How can a small protein grip a surface where charged arginines lie among polar threonines and small nonpolar side chains? This site on the UmuC domain of DNA polymerase IV from Corynebacterium glutamicum poses that problem.

Target sequence: VLHIDMDAFFASCEQLTRPTLRGRPVLVGGVSGRGVVAGASYEARKFGARSAMPMHQAKARVGFGAVVVTPRHIVYSAASRRVFQIVEKRAGIVERLSIDEGFMEPEALVGATPEEVKQWAEELRAEIKEVTGLPSSVGAGSGKQIAKIGSGEAKPDGVFVVPVDKQHDLLDPLPVGALWGVG

Starting 90-residue minibinder: SEQDAINDVKINELATKRFVFQLLAIDQFDKREAGIDVDDKTFDKIAAEIAKLEAGAEELESDKRSAGFIANIRSKLESLKVRLAAARAQ

Computed backbone of the complex, before any changes:
């Protein structure tokens, strides 16, 4: 099973479609007094800004250079649609979890070695970047839980195939109420 | 400068319009390749939008900061024109 997760999706879309924001610490969210960060570019994350952080706190951490933009969901939906068209073309059936992540089980990878899985995932990521300009991370494992952990370890802009010997440790019983993709 | 700020707005509008439009155009090209009926007037509208985007890129040629962006936009628009011509020939 593979899991794809787009890197800093909202902020990446903003920097992609507003080139003058590239390289700048971008915070996506409302500017009202009670707004939270919906997404932070990696430049902003270097200052400690994070999703779900109050916007005023994130601005304070980033400082003078912070660029705050409101979400443009028509752009994000268009990007997501194109990304998952590419994923479906290469993988067949895709289980979309959200606007920016999904699971896949490509038939071409049945019985594949870790190296073959990594190469396939790198080719997928390369096509997504070539077509859309967006960075992504892919995790692979024996099941959805492991694959999702793997994509988290791969971030940013990478692939992580979870080693077989590590999968037993990661599949030990989770606490009741454990949440996937808390972020 | 004030002119740089005006050009930044134009750069960002052009980049956004091109990105969203390209997805819509590719959907129509994919339908035609799959044998799904697409109104020929749709391809006329796609051609017109490509021309508008090309004109937007031309307006920015005097902004030296935009040379890489302009080259990238033009490359993407040329790829769409190739696909449009193929779709119309079917």
């Amino acid at each position: 099973v593979l899991h794809i997760d787009m890197d800093a999706f909202f902020a990446s879309c903003e920097q992609l479609t507003r080139p003058t924001l590239r390289g700048r610490p971008v915070l996506v969210g409302g500017v009202s007094g009670r707004g939270v960060v919906a997404g932070a570019s990696y430049e902003a994350r270097k200052f400690g800004a994070r999703s779900a952080m109050p916007m005023h706190q994130a601005k304070a951490r980033v400082g003078f250079g912070a660029v705050v933009v409101t979400p443009r969901h028509i752009v994000y939906s268009a990007a997501s649609r194109r990304v998952f068209q590419i994923v479906e073309k290469r993988a067949g059936i895709v289980e979309r979890l959200s606007i920016d992540e999904g699971f896949m089980e490509p038939e071409a990878l049945v019985g594949a070695t870790p190296e073959e899985v990594k190469q396939w995932a790198e080719e997928l990521r390369a096509e997504i970047k070539e077509v859309t300009g967006l960075p992504s991370s892919v995790g692979a494992g024996s099941g959805k839980q492991i694959a999702k952990i793997g994509s988290g370890e791969a971030k940013p802009d990478g692939v992580f195939v979870v080693p077989v010997d590590k999968q037993h440790d990661l599949l030990d019983p989770l606490p009741v109420g454990a949440l996937w993709g808390v972020g | 400068s004030e002119q740089d700020a005006i050009n930044d707005v134009k750069i960002n509008e052009l980049a956004t319009k091109r990105f969203v439009f390209q997805l819509l155009a590719i959907d129509q090209f994919d339908k035609r390749e799959a044998g799904i009926d697409v109104d020929d007037k749709t391809f006329d509208k796609i051609a017109a939008e490509i021309a508008k985007l090309e004109a937007g890129a031309e307006e920015l040629e005097s902004d030296k900061r935009s040379a890489g962006f302009i080259a990238n936009i033009r490359s993407k628009l040329e790829s769409l024109k190739v696909r449009l011509a193929a779709a119309r020939a079917q």

Every structure and binding outcome here is a computational prediction, not a measurement. Each step edits the parent sequence, the best design so far, and only improvements are carried forward. Edited residues belong to the binder, and the partners they touch belong to the target.

## Step 1

What follows from leucine in place of Asp8, isoleucine in place of Asn12 and serine in place of Phe19, all in helix 1? Asp8 touches target Thr20, Asn12 hydrogen-bonds to it, and Phe19 rests against Leu16, Thr17 and Ala79.

The variant is predicted to bind far worse, with no reliable placement. Losing both hydrogen bonding and an aromatic ring probably removes too much.

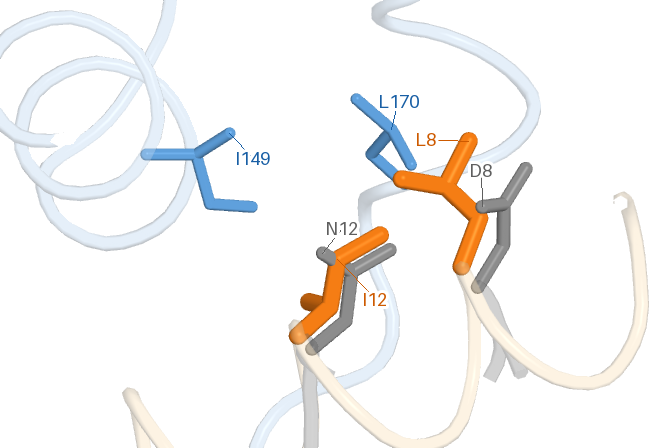
Isoleucine 12 and leucine 8 with target Ile149 and Leu170, parent superimposed; old side chains are gray, new ones orange and target residues blue. Here and below, any dashes link polar atoms that lie close in one sampled model; the text goes by what most predictions agree on, which may be fewer bonds.

## Step 2

What about threonine in place of Asp8, glutamine in place of Asn12 and Asp27, and tyrosine in place of Ala15? Asp8 and Asn12 meet target Thr20, Ala15 touches Thr17 and Pro19, and Asp27 pairs with Arg81.

These edits are expected to reduce affinity greatly. No dependable pose emerges, so crowding by tyrosine is only a guess.

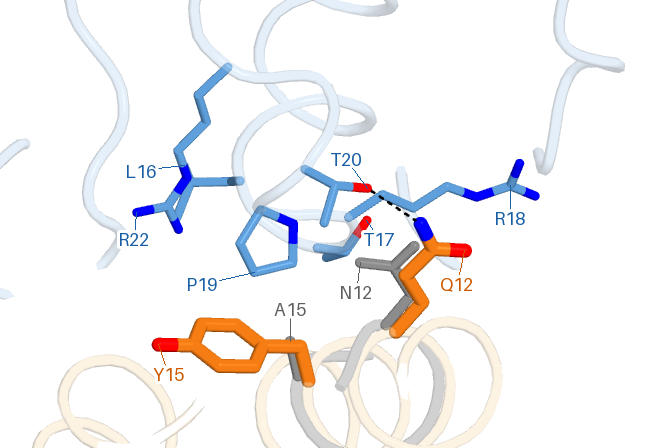
Glutamine 12 and tyrosine 15 with target Leu16 through Thr20.

## Step 3

Asn12 bonds to target Thr20, Ile26 grazes Arg82, and Phe69 of helix 3 touches Pro19. How do histidine in place of Asn12, tyrosine in place of Ile26 and methionine in place of Phe69 fare?

The design is predicted to bind better and becomes the parent sequence. His12 keeps a bond to Thr20, and Met69 touches Pro19 and Thr20. Tyr26 hydrogen-bonds with Arg82 and Glu130 and lies against Val131, while binder Gln22 gains bonds to the target backbone. The broader interface may explain the gain.

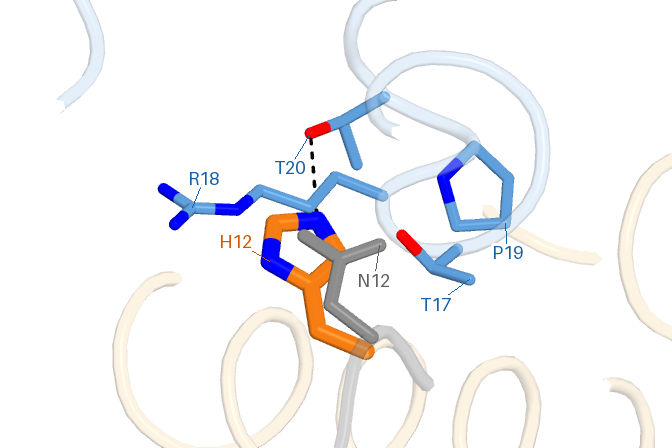
Histidine 12 with target Thr17 through Thr20.

## Step 4

What comes of glutamate in place of His12, leucine in place of Thr16 and methionine in place of Tyr26? The old residues hydrogen-bond to target Thr20, Thr17 and Glu130, respectively.

Predicted binding is much worse, and the pose is uncertain. Two hydroxyl groups disappear, plausibly taking useful hydrogen bonds with them.

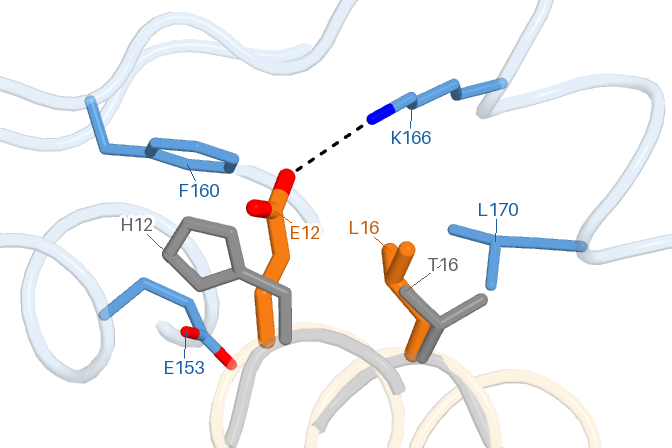
Glutamate 12 and leucine 16 with target Glu153, Phe160, Lys166 and Leu170, parent superimposed.

## Step 5

His12 touches target Arg18 and Thr20, Ala15 touches Thr17 and Pro19, and Gln22 bonds to the Glu130 and Val131 backbone. What happens with aspartate in place of His12, glutamine in place of Ala15 and arginine in place of Gln22?

Affinity is expected to fall sharply. Asp12 gains a salt bridge to Arg18 and Gln15 bonds to Leu16, but binder positions 22 and 26 lose their bonds to Glu130. Disturbing that edge may outweigh the gains.

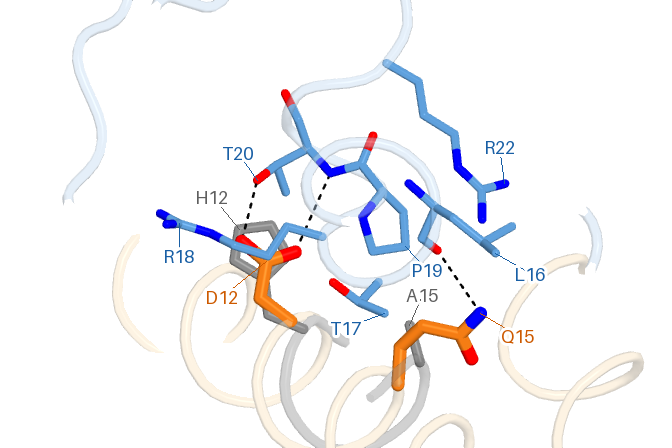
Aspartate 12 and glutamine 15 with target Leu16 through Thr20.

## Step 6

How does the binder respond to asparagine in place of His12, glutamine in place of Ala15 and phenylalanine in place of Leu23? His12 and Ala15 cover target Thr17 through Thr20, while Leu23 meets Ala78, Arg82 and Thr132.

The edits are expected to enhance affinity, and all enter the parent sequence. Asn12 regains its bond to the Thr20 backbone, Gln15 keeps alanine's contacts, and Phe23 additionally reaches Ala79. Fuller packing and restored hydrogen bonding may both contribute.

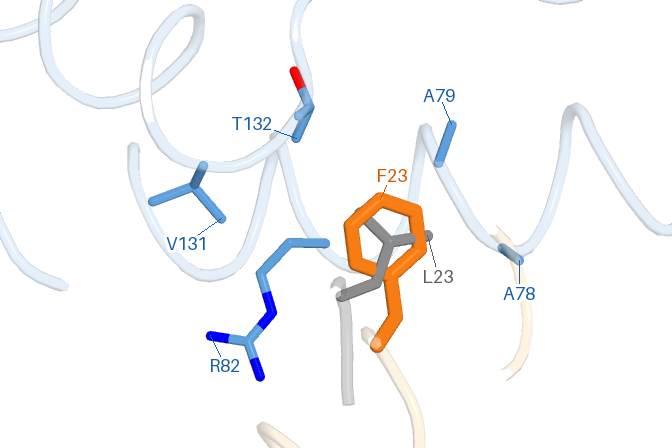
Phenylalanine 23 with target Ala78, Ala79, Arg82 and Thr132.

## Step 7

Asn12 bonds to target Thr20, Phe19 touches Thr17, Val75 and Ala79, and Asp27 pairs with Arg81 and Arg82. What of arginine in place of Asn12, tryptophan in place of Phe19 and leucine in place of Asp27?

This variant is predicted to bind far worse. Trp19 reaches more residues, including Cys13 and Leu134, but Arg12 sits near target Arg18 and Leu27 cannot form salt bridges. Unfavorable electrostatics probably outweigh the added packing.

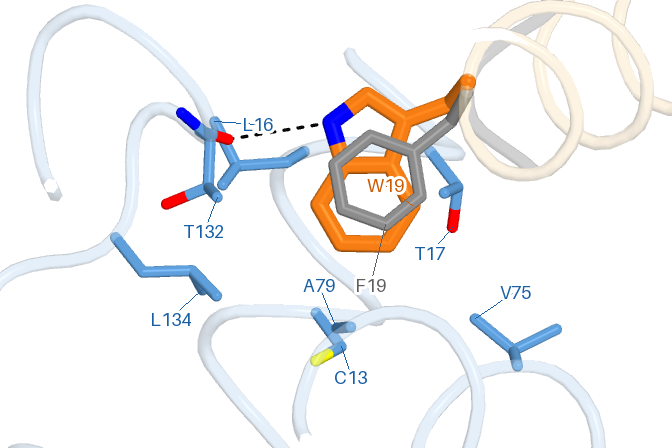
Tryptophan 19 with target Cys13, Leu16, Val75, Ala79 and Leu134.

## Step 8

What results from leucine in place of Tyr26, glutamate in place of Asp27, phenylalanine in place of Ser66 and valine in place of Met69? Tyr26 touches target Arg82 and Val131, Asp27 pairs with Arg81 and Arg82, and Met69 meets Pro19 and Thr20. Ser66, in a loop, has no lasting partner.

Binding is predicted to improve, making this the parent sequence. Leu26 keeps Arg82, Glu27 keeps Arg81 and Val69 keeps Pro19. Phe66 now covers Thr20, and binder Lys76 bonds to the Glu130 backbone. Recruiting the loop may help, though no edit is isolated.

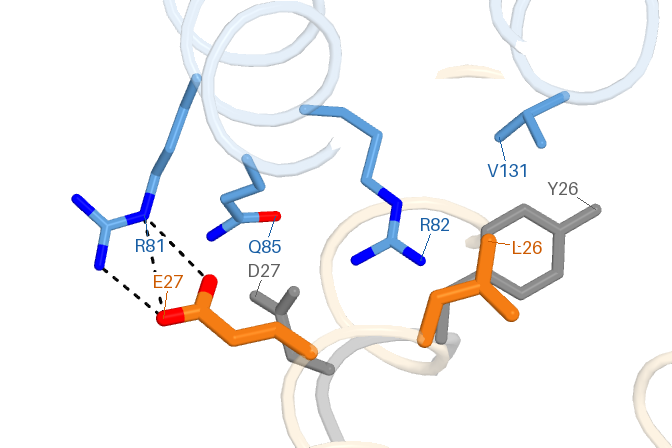
Glutamate 27 and leucine 26 with target Arg81, Arg82, Gln85 and Val131.

## Step 9

Phe19 and Phe23 flank target Ala79, Leu26 touches Arg82, and Glu27 pairs with Arg81. What follows from histidine in place of Phe19, tyrosine in place of Phe23 and Leu26, and glutamine in place of Glu27?

A large reduction in affinity is expected. Neither His19 nor Tyr23 reaches Ala79, Tyr26 only brushes Arg82, and the salt bridges from binder positions 27 and 30 vanish. More polar rings may suit this nonpolar patch poorly.

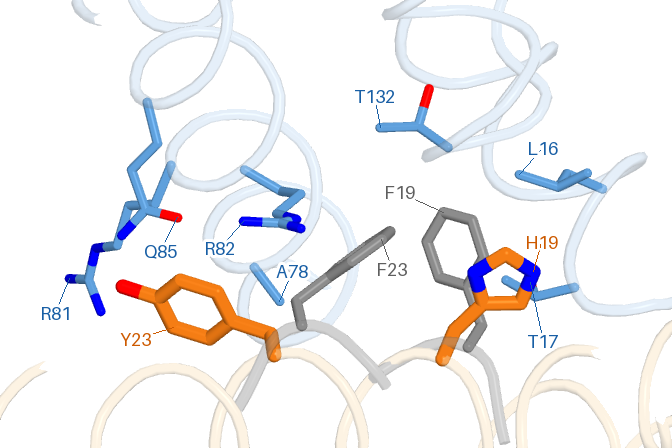
Tyrosine 23 and histidine 19 with target Leu16, Thr17, Ala78 and Arg81.

## Step 10

How do tryptophan in place of Ile11, serine in place of Gln15 and alanine in place of Leu26 fare? Ile11 skims target Pro19 and Thr20, Gln15 bonds to the Leu16 backbone, and Leu26 touches Arg82.

The design is predicted to bind worse. Trp11 settles against Pro19, but Ser15 lacks the Leu16 bond, Ala26 hardly reaches Arg82, and binder Asn12 releases Thr20. The lost hydrogen bonds are a likely cost.

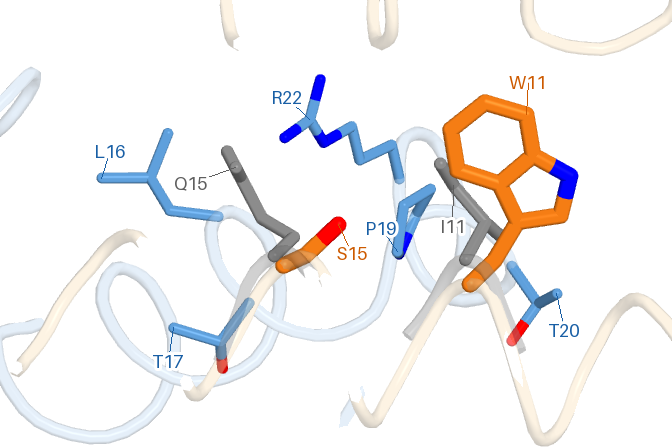
Serine 15 and tryptophan 11 with target Leu16, Thr17, Pro19 and Thr20.

## Step 11

Asn12 bonds to target Thr20 and Phe23 spans Ala78, Ala79, Arg82 and Thr132, while binder Arg18 and Leu24 lack steady partners. What about aspartate in place of Asn12, histidine in place of Arg18, leucine in place of Phe23 and glutamine in place of Leu24?

Predicted affinity is about the same, so the parent sequence stays. Asp12 keeps the Thr20 bonds and pairs with target Arg18, perhaps offsetting the smaller reach of Leu23, which touches only Arg82.

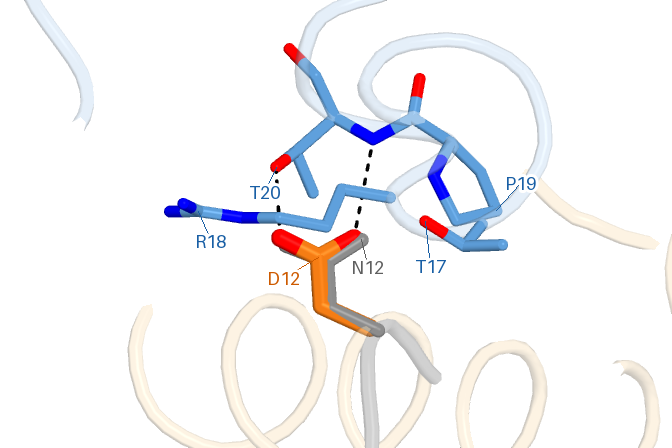
Aspartate 12 with target Thr17 through Thr20.

## Step 12

What happens with threonine in place of Asn12, glutamine in place of Thr16 and glycine in place of Phe19? Asn12 bonds to target Thr20, Thr16 bonds to Thr17 and Arg72, and Phe19 touches Thr17, Val75 and Ala79.

Far worse binding is predicted, without a trustworthy pose. Glycine removes the ring and tends to destabilize helices, which may compound the changes to both polar residues.

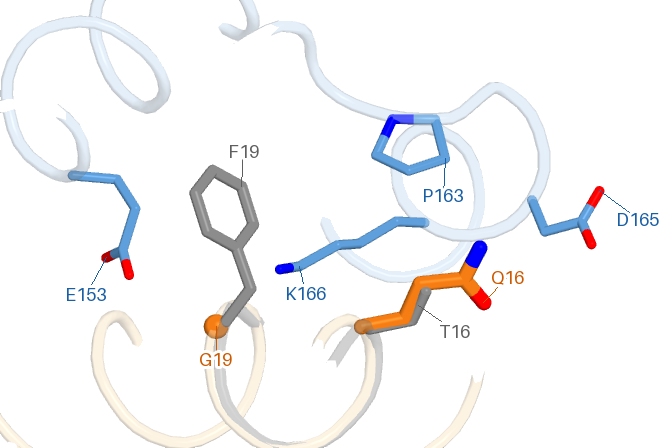
Glutamine 16 and glycine 19 with target Glu153, Pro163, Asp165 and Lys166, parent superimposed.

## Step 13

Thr16 bonds to target Thr17 and Arg72, Gln22 bonds to the Val131 backbone, and Ala71 in helix 3 has no regular partner. What comes of serine in place of Thr16, phenylalanine in place of Gln22 and glutamate in place of Ala71?

Little change in affinity is expected. Ser16 preserves the hydroxyl and the same bonds. Phe22 merely grazes Val131, suggesting that glutamine's bond there is dispensable.

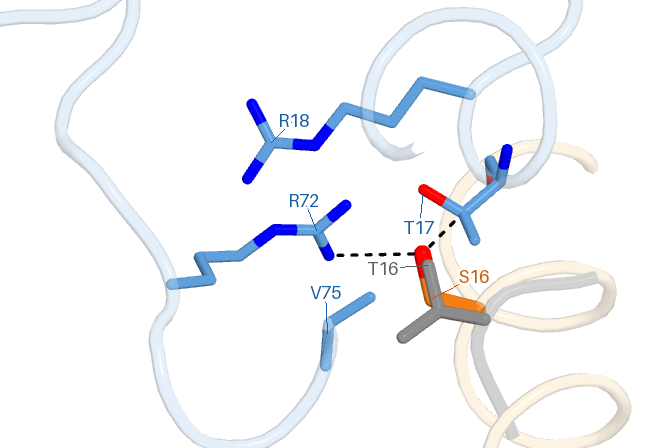
Serine 16 with target Thr17, Arg18, Arg72 and Val75.

## Step 14

What is the effect of aspartate in place of Glu27, leucine in place of Phe43 and tyrosine in place of Val69? Glu27 pairs with target Arg81, Val69 touches Pro19, and Phe43 in helix 2 makes no lasting target contact.

The edits are expected to reduce affinity. Yet Asp27 adds bonds to Arg82 and Gln85, and Tyr69 to Arg22, so these contacts do not explain the loss. Binder Lys31 approaching target Arg81, or altered packing within the binder, might contribute.

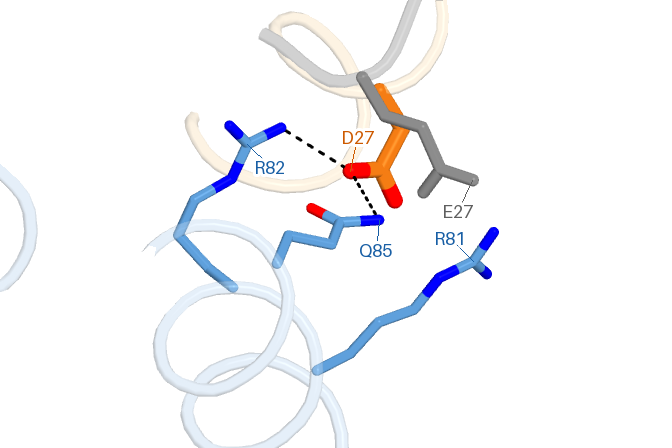
Aspartate 27 with target Arg81, Arg82 and Gln85.

## Step 15

Gln15, Thr16 and Phe19 all meet target Thr17. How does the binder respond to histidine in place of Gln15 and glutamine in place of both Thr16 and Phe19?

It is predicted to bind much worse and finds no convincing position. Glutamine probably replaces neither a short hydroxyl side chain nor a nonpolar ring well.

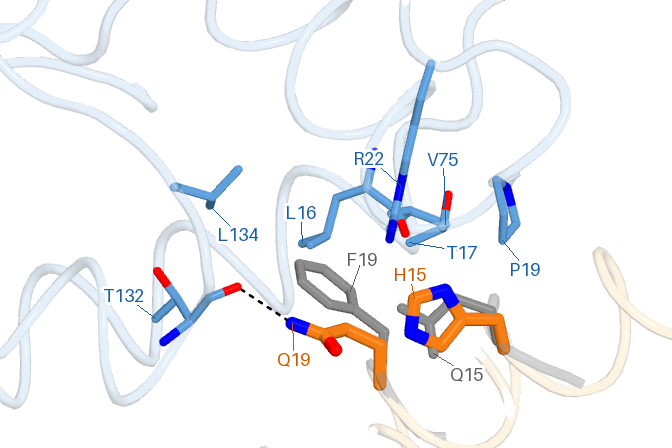
Glutamine 19 and histidine 15 with target Leu16, Thr17, Pro19 and Val75.

## Step 16

What about serine in place of Asp8, phenylalanine in place of Val20 and tyrosine in place of Phe23? Asp8 touches target Thr20, Val20 meets Val75 and Ala78, and Phe23 spans Ala78, Ala79, Arg82 and Thr132.

Expected affinity drops steeply. Ser8 scarcely reaches Thr20, Phe20 trades Val75 for Ile74, and Tyr23 keeps the ring's partners. These modest shifts hardly explain the drop, though burying tyrosine's hydroxyl could be costly.

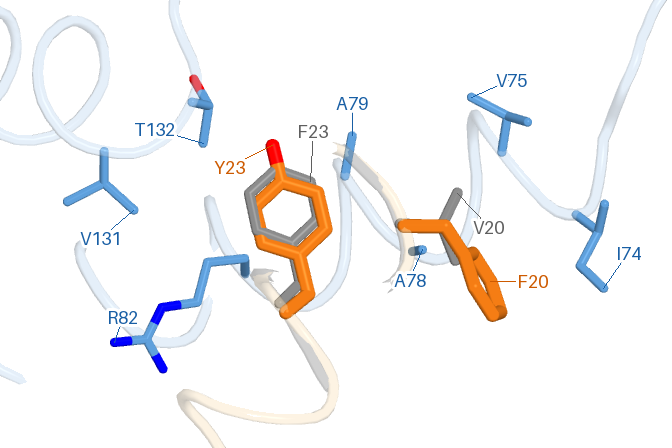
Tyrosine 23 and phenylalanine 20 with target Ile74, Val75, Ala78, Ala79 and Arg82.

## Step 17

Gln22 bonds to the target's Val131 backbone, whereas binder Gln28 and loop residue Ser62 lack steady partners. What follows from phenylalanine in place of Gln22, alanine in place of Gln28 and glycine in place of Ser62?

The variant is predicted to bind about as well as the parent sequence. Phe22 leans on Val131, apparently an even exchange of hydrogen bonding for packing.

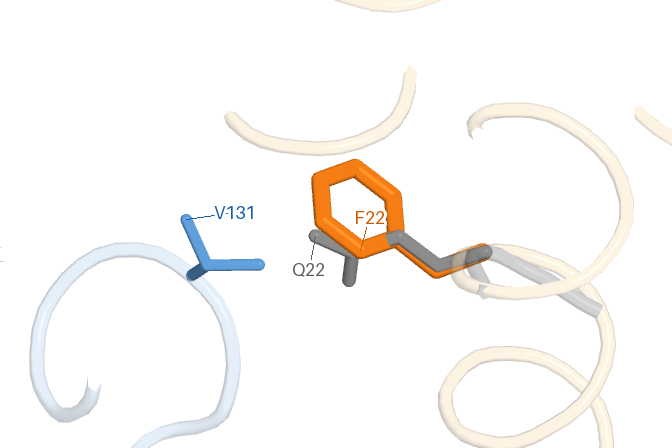
Phenylalanine 22 with target Val131.

## Step 18

How do tyrosine in place of Asn12, valine in place of Gln15, serine in place of Thr16 and tryptophan in place of Phe23 fare? The first three old residues bond to target Thr20, Leu16 and Thr17, respectively, and Phe23 covers Ala78 and Ala79.

They are expected to reduce affinity greatly, leaving no reliable pose. Since serine was tolerated in step 13, suspicion falls on the bulkier rings and on valine, whose side chain cannot hydrogen-bond.

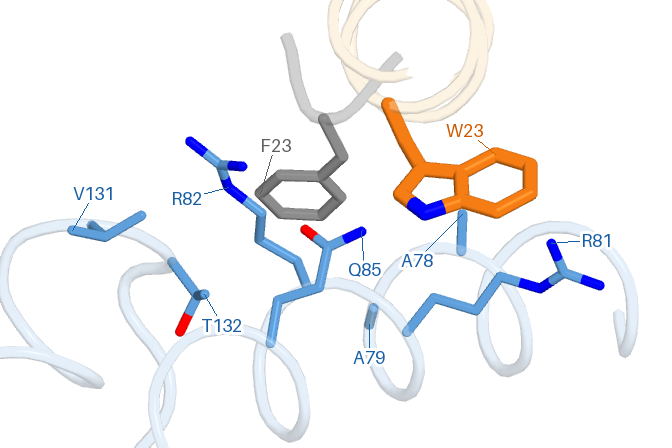
Tryptophan 23 with target Ala78, Ala79, Arg82 and Thr132.

## Step 19

Ile11 skims target Pro19, Val69 rests on it, Thr16 bonds to Thr17 and Arg72, and Ala85 in helix 3 has no steady partner. What results from valine in place of Ile11, alanine in place of Thr16, tyrosine in place of Val69 and lysine in place of Ala85?

Binding is predicted to be far worse. Val11 and Tyr69 touch Pro19, and Tyr69 bonds to the Leu16 backbone, but Ala16 loses threonine's hydrogen bonds. The missing hydroxyl is a likely cause, although Tyr69 also accompanied the loss in step 14.

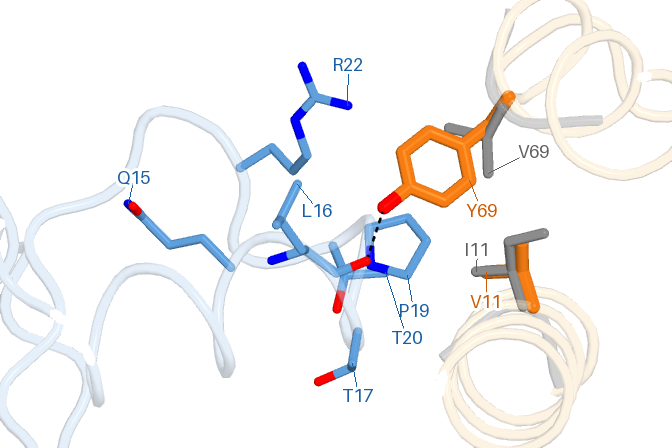
Tyrosine 69 and valine 11 with target Leu16, Pro19, Thr20 and Arg22.

## What this target wants

The best design comes from step 8 and is predicted to bind far better than the start, with a confidently modelled interface.

Its sequence: SEQDAINDVKINELQTKRFVFQFLALEQFDKREAGIDVDDKTFDKIAAEIAKLEAGAEELESDKRFAGVIANIRSKLESLKVRLAAARAQ

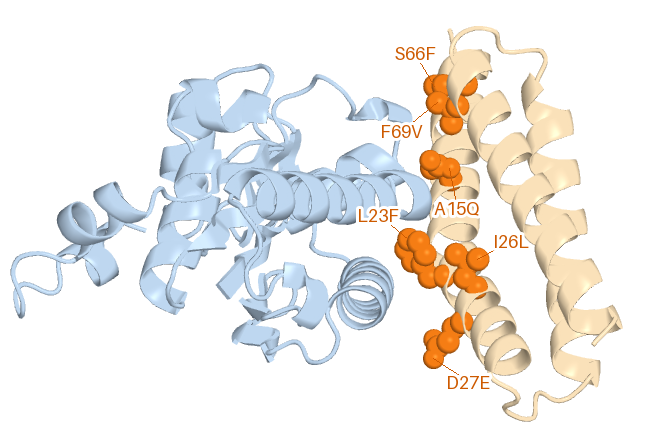
The final complex, with the target pale blue, the binder pale orange and side chains that differ from the start as orange spheres.

The predictions favor an interface carried by binder helix 1, although grouped edits make each preference an inference. At one end, compact polar side chains serve the target's Thr17 to Thr20 stretch: asparagine or aspartate at binder position 12 and threonine or serine at 16, with Gln15 reaching the target's Leu16 backbone.

In the middle, they favor nonpolar packing against target Val75, Ala78 and Ala79, supplied by binder Phe19, Val20 and Phe23. Leucine at 23 is tolerated in one combination, whereas every variant replacing Phe19 is predicted to bind far worse. Further along, binder Glu27 and Asp30 pair with target Arg81 and Arg82, and Leu26 lies against Arg82. Outside this helix, binder Phe66 and Val69 cover target Thr20 and Pro19.

The predictions disfavor combinations that put arginine or tyrosine at binder position 12, remove the hydroxyl at 16, place tyrosine or tryptophan at 23, neutralize 27, or put tyrosine at 69. Extra contacts elsewhere do not rescue those variants.